The target is a nuclear transport factor 2 family protein from Gammaproteobacteria: MKNKLLKIPVALGLALALSACGGPAEPEQTLEERVMARWQHMIERDFEAAWEYYTPGFQQTTPREDFADDMGRRPIRWQSSNLIRSECEKESCSVWVEVEYQPVGAPGPLREMRPVRINEERWLQIEGQWWFSPT

The starting binder is a nanobody (VHH): QVQLQESGGGLVQPGGSLRLSCAASGRTDGILAMSWFRQAPGKEREFVAVANWSSDSTFYADSVQGRFTVSRDDAKNTVYLQMNSLKPEDTAVYYCAILSLRQDYRLVLYWGQGTQVTVSA

The site runs along two stretches of the target, R73 to W78 and Y101 to R117. It mixes helix, strand and loop, and offers prolines, other nonpolar side chains, several arginines and exposed backbone. The nanobody meets it with all three CDRs plus framework residues F37 and F47.

Nothing here has been measured: every structure and outcome is a prediction. Numbering is sequential along each chain rather than by an antibody scheme. Changes are always in the binder, and each step is compared with the working design, the best one up to that point.

## Step 1: Y105D and R106W

Together, Y105D and R106W in CDR3 are likely an improvement. Y105 lies against target M71, R74, I76 and W78. D105 keeps all but M71, hydrogen bonds to target W78 and Y101, and forms a salt bridge with target R117. R106 only grazes target R74, whereas W106 spreads over R73, R74 and P75. Swapping a positive charge for a negative one plausibly suits this arginine-rich patch. Both changes enter the working design.

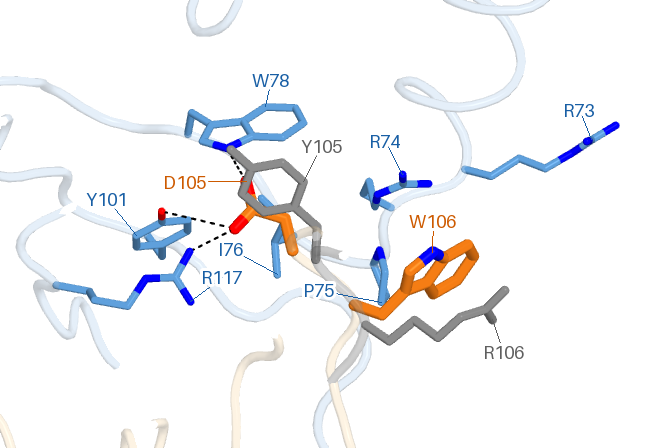
Y105D and R106W near target R73, R74, P75, W78, Y101 and R117, with old side chains gray, new ones orange and target residues blue. Only one of the repeated predictions is pictured each time, with dashes for its possible hydrogen bonds; only those that persist from model to model count as bonds in the text.

## Step 2: S35D and N52I

The S35D/N52I variant shows reduced predicted binding. In CDR1, D35 presses on target L110, which S35 hardly reaches. In CDR2, I52 touches target M113 just as N52 does, but binder V50 loses its contact there. A carboxylate against leucine may be costly, though either change could be responsible. Neither is kept.

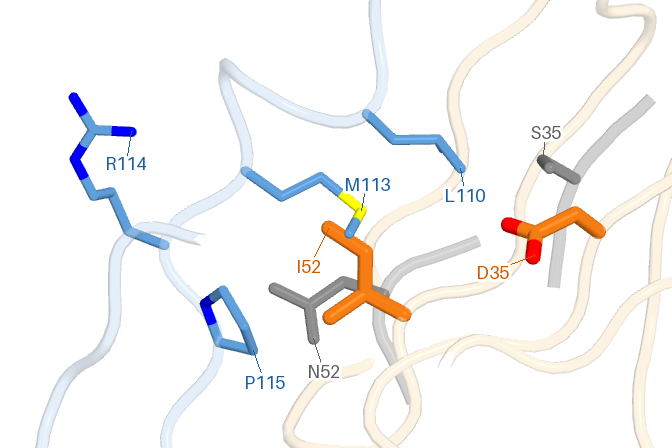
S35D and N52I with target L110, M113, R114 and P115.

## Step 3: S57E

Applied to the working design, S57E is predicted to favor binding. S57 in CDR2 makes no lasting contact, while the longer glutamate lies along target M113 and hydrogen bonds to the backbone of target R114. Binder N52 gains a bond to that backbone too. This anchoring seems to outweigh losses in CDR3, including D105's links to target W78 and R117. E57 carries forward.

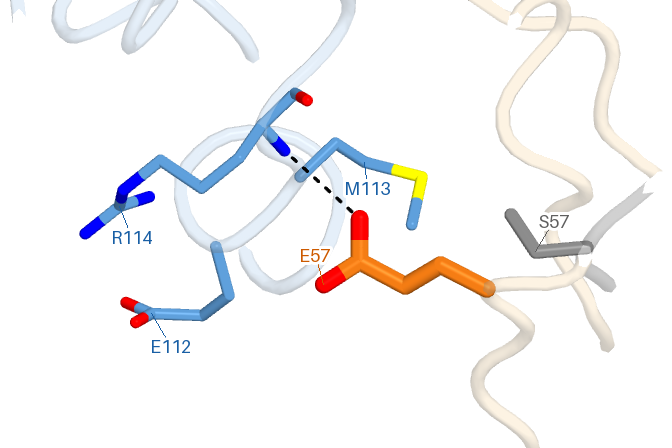
S57E beside target E112, M113 and R114.

## Step 4: W106D

W106D is likely a wash. The tryptophan's coverage of target R73, R74 and P75 shrinks to a light touch on P75, while binder D105 gains a salt bridge to target R74. Favorable charge may offset the lost packing, which suggests the large ring is not essential. W106 stays.

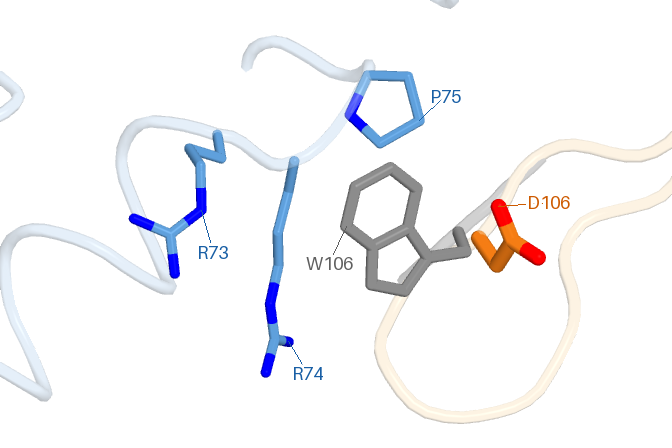
W106D next to target R73, R74 and P75.

## Step 5: S54R and F59W

The variant with S54R and F59W, both in CDR2, shows sharply reduced binding in the model. R54 retains serine's hydrogen bond to the backbone of target V116 but no longer nestles against that residue. W59 leaves target E112 and M113, where F59 sits, and only skims P109. Binder N52 also loses its bond to target R114. The extra bulk may unseat the loop, and both changes are dropped.

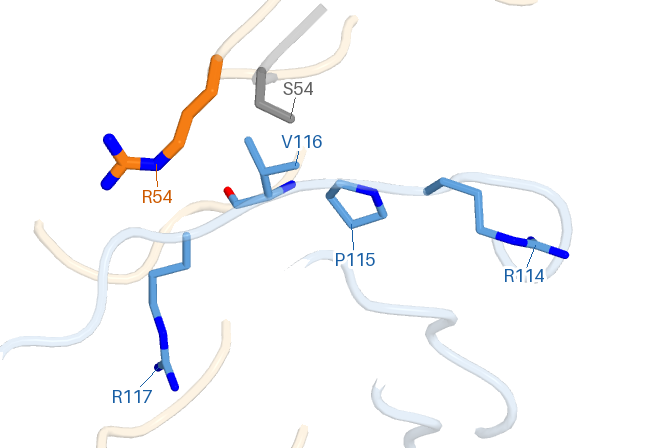
S54R with target R114, P115, V116 and R117.

## Step 6: D29Q and F59Y

D29Q and F59Y together are predicted to disfavor binding. Position 29 in CDR1 is only just in reach of target R117 with either side chain, and Y59 rests on target E112 and M113 as F59 does. The contacts don't explain the result, although losing a negative charge near an arginine could contribute. The working design is unchanged.

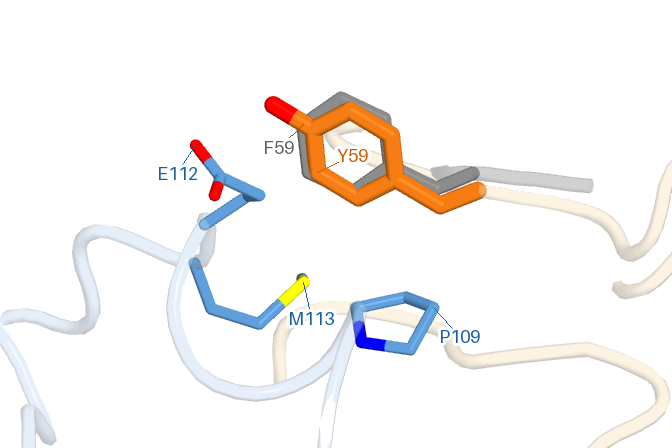
F59Y beside target P109, E112 and M113.

## Step 7: S54Y

S54Y is likely a major setback. Serine both touches target V116 and bonds to its backbone, while tyrosine loses the bond and nearly all the contact. Binder N52 lets go of target R114, and binder F47 and L99 come off target L110. Read alongside S54R, this suggests that only a small side chain fits here. S54 remains.

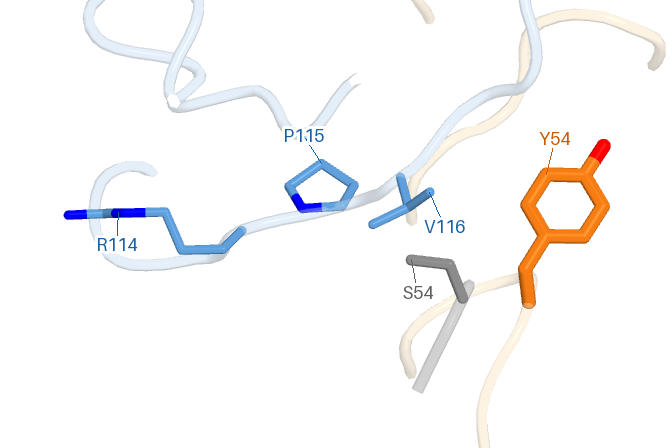
S54Y near target R114, P115 and V116.

## Step 8: L32Y and T58I

The L32Y/T58I variant shows much weaker predicted binding. In CDR1, Y32 keeps leucine's contact with target P115 and trades R117 for V116, adding a backbone hydrogen bond. Position 58 in CDR2 has no stable contact either way. However, binder F47 and V50 lose target L110, and binder N52 loses its bond to target R114. The ring may shift the surrounding fit, though T58I could act indirectly. Neither change is adopted.

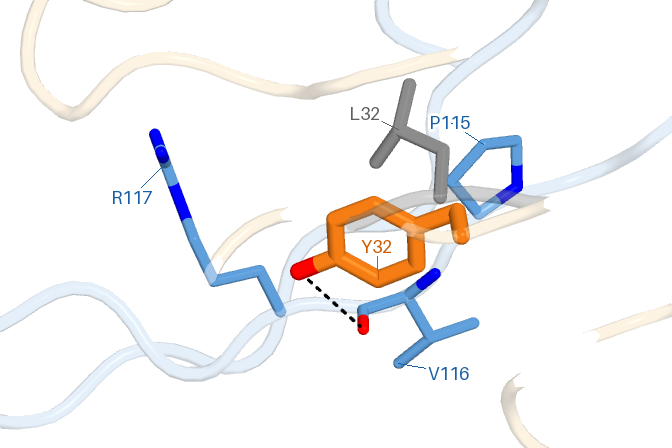
L32Y with target P115, V116 and R117.

## Step 9: F59K and L107V

Applied together, F59K and L107V are expected to disfavor binding strongly. K59 still lies against target E112 and M113. In CDR3, L107 spans target P75, I76, P103, G105 and A106, while V107 reaches only I76. Binder E57 and L101 also lose their bonds to the target backbone. Valine looks too short for this patch, but the lysine may share the blame. Both are set aside.

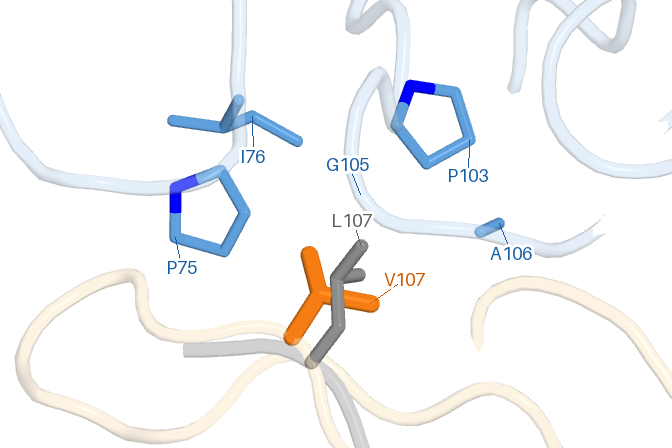
L107V among target P75, I76, P103, G105 and A106.

## Step 10: N52F and D105I

N52F with D105I is likely a severe setback. The model cannot place this variant on the target with any confidence, so there are no new contacts to interpret. The pair removes N52's bond to the backbone of target R114 and D105's charge beside target R74, I76 and W78. Either loss might matter, and both original residues stay.

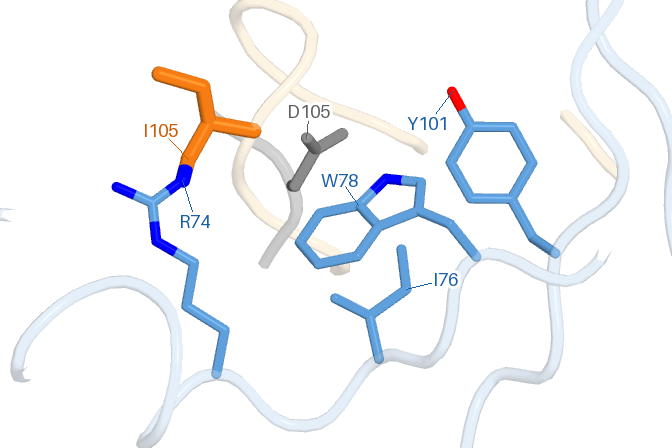
D105I with target R74, I76, W78 and Y101.

## Step 11: L32I and A33I

The variant with L32I and A33I in CDR1 shows improved predicted binding. I32 holds target P115 but gives up leucine's contact with R117. A33 scarcely reaches target M113, whereas I33 fits against L110, M113 and P115, apparently filling spare room on a nonpolar surface. Binder D105 also regains hydrogen bonds to target W78 and Y101. The pair joins the working design.

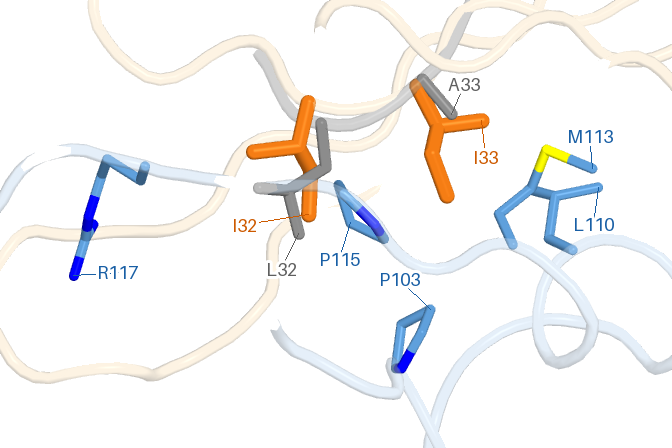
L32I and A33I with target P103, L110, M113, P115 and R117.

## Step 12: L109E

On the updated working design, L109E is predicted to disfavor binding heavily. L109 in CDR3 sits on target P107, while glutamate only brushes G105, A106 and P107. Binder L107 also loses target G105. This nonpolar loop probably offers a carboxylate little in return for shedding water. L109 is retained.

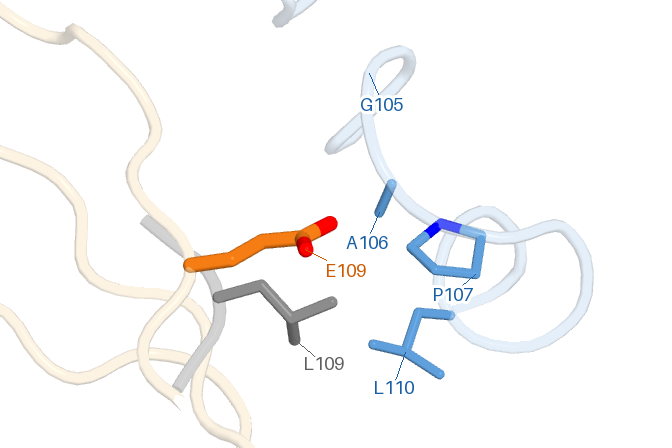
L109E near target G105, A106, P107 and L110.

## Step 13: L107M

L107M is likely a setback. Methionine keeps leucine's contacts with target P75, I76, P103 and G105 and adds A106, so local contacts don't account for the result. Farther away, binder E57 loses its bond to target R114. Since the valine variant also fares poorly, leucine's particular shape may matter. L107 stays.

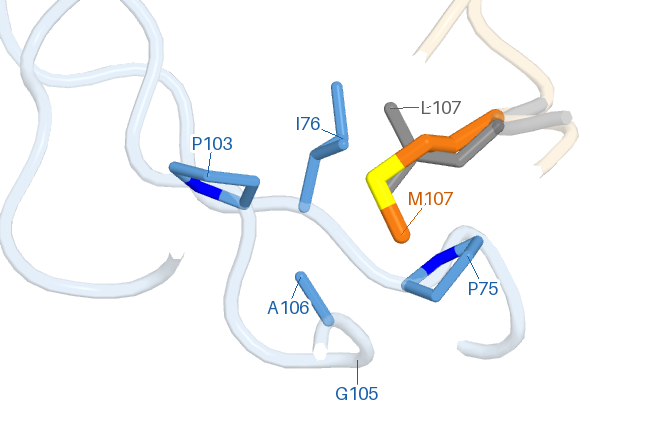
L107M against target P75, I76, P103, G105 and A106.

## Step 14: R102Y

The R102Y variant shows reduced binding in the prediction. This CDR3 position hydrogen bonds to target R117 through its own backbone, and tyrosine preserves that bond. Binder D105 loses its packing against target Y101, so the effect may come through loop shape, but the contacts give no clear cause. R102 is kept.

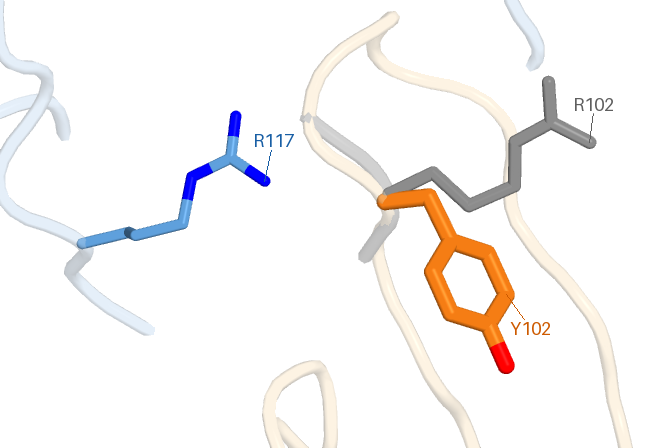
R102Y beside target R117.

## Step 15: E57D and D105T

Combined, E57D and D105T are expected to disfavor binding by a wide margin. D57 has glutamate's charge but seems to lack its reach, losing the bond to target R114 and most contact with M113. T105 bonds to target R74 but gives up aspartate's contacts with I76, W78, Y101 and R117. Both polar anchors suffer at once, so their shares can't be separated. Neither change carries forward.

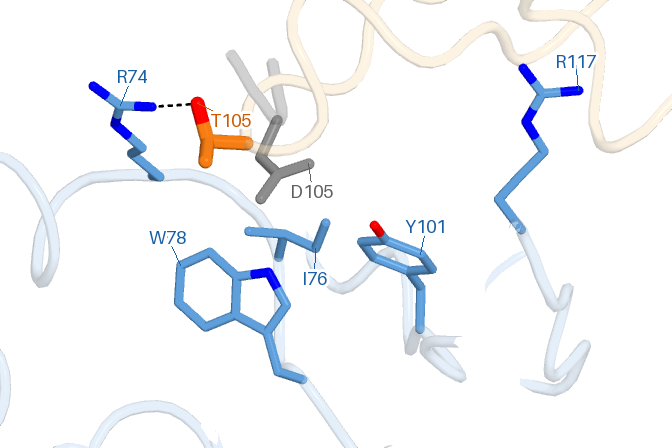
D105T with target R74, I76, W78, Y101 and R117.

## Step 16: I32L and F59T

I32L with F59T is likely a large setback. The restored leucine touches target R117 again as well as P115. F59 now only grazes target P109 and M113, and T59 grazes just M113. These shifts look minor, yet binder E57 loses its bond to target R114, and binder L101 and R102 lose theirs to target R117. Either position may help set the overall fit. I32 and F59 remain.

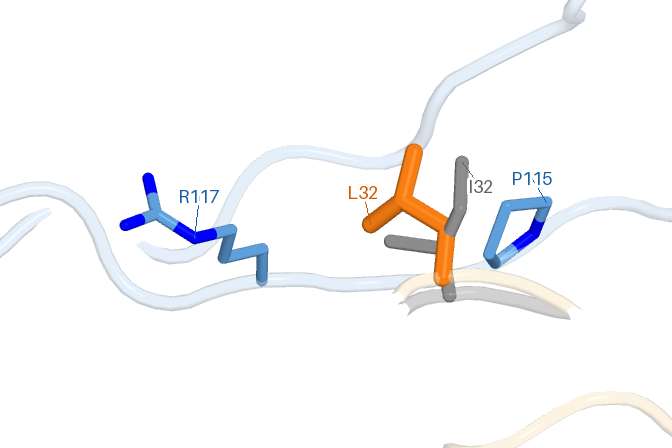
I32L near target P115 and R117.

## Step 17: D105L

The D105L variant shows greatly reduced predicted binding. Leucine touches only target R74, abandoning the hydrogen bonds to W78 and Y101 and the salt bridge to R117. Binder L99, L101 and L107 pick up nonpolar contacts, apparently without making up the loss. As a lone change, this is the clearest sign that the aspartate matters, and it agrees with the isoleucine and threonine variants. D105 stays.

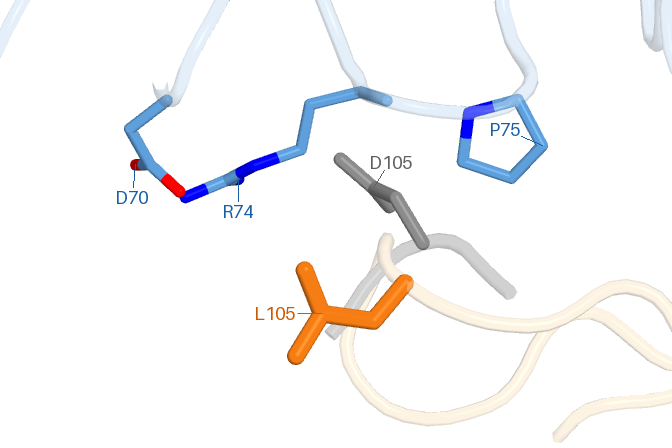
D105L with target D70, R74 and P75, the old binder overlaid on the new pose.

## Step 18: L101V and L109F

Applied to CDR3, L101V and L109F are predicted to disfavor binding strongly. V101 keeps leucine's contact with target Y101 but loses both the packing and the backbone hydrogen bond to target R117. F109 holds target P107 and adds L110. Binder R102 and D105 also lose their bonds to target R117 and W78, respectively. Either the shorter valine or the bulkier ring could be displacing the loop. Both are discarded.

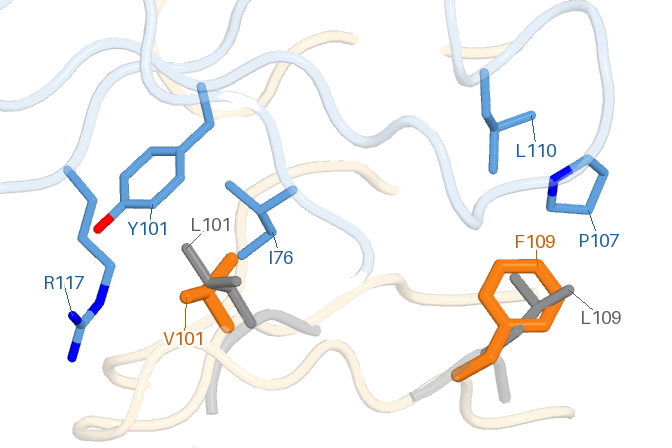
L101V and L109F with target I76, Y101, P107, L110 and R117.

## What this target wants

The best design comes from step 11 and carries L32I, A33I, S57E, Y105D and R106W. Its interface is modelled with confidence, and its predicted binding is far better than that of the starting nanobody.

Final sequence: QVQLQESGGGLVQPGGSLRLSCAASGRTDGIIIMSWFRQAPGKEREFVAVANWSSDETFYADSVQGRFTVSRDDAKNTVYLQMNSLKPEDTAVYYCAILSLRQDDWLVLYWGQGTQVTVSA

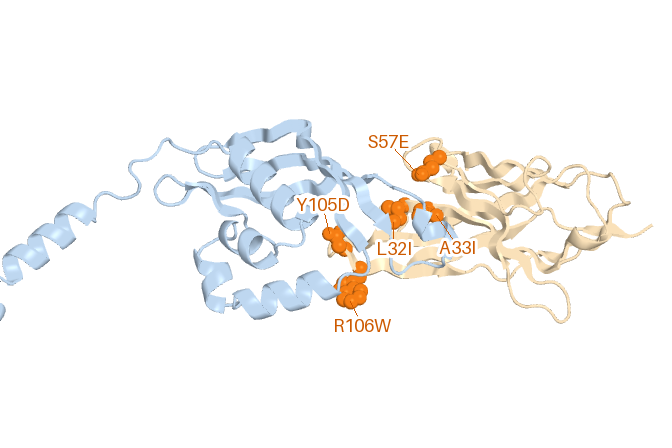
The whole final complex, with the target pale blue, the binder pale orange and side chains that differ from the start as orange spheres.

The predictions favor well-fitted nonpolar side chains over the target's prolines, L110 and M113. Binder I32, I33, F37, F47 and V50 cover the surface from target P107 to P115. In CDR3, leucines at 99, 101, 107 and 109 meet the neighboring surface, including target P75, I76, Y101, P103 and P107.

They also favor polar anchors of the right length. In CDR2, N52 and the long E57 bond to the backbone of target R114, while the small S54 bonds to that of V116. In CDR3, D105 links target W78, Y101 and R117, and the backbone of binder L101 and R102 also holds R117. Position 106 looks more forgiving, with tryptophan and aspartate faring about equally.

The clearest things to avoid are bulk at binder position 54, a nonpolar residue at 105 and a negative charge at 109. L107 and R102 are best left as they are. Keeping N52 and F59 also looks prudent, though their replacements are only tested alongside other changes. Throughout, an added contact is a poor guide on its own, since predicted binding often falls when a change disturbs hydrogen bonds elsewhere in the interface.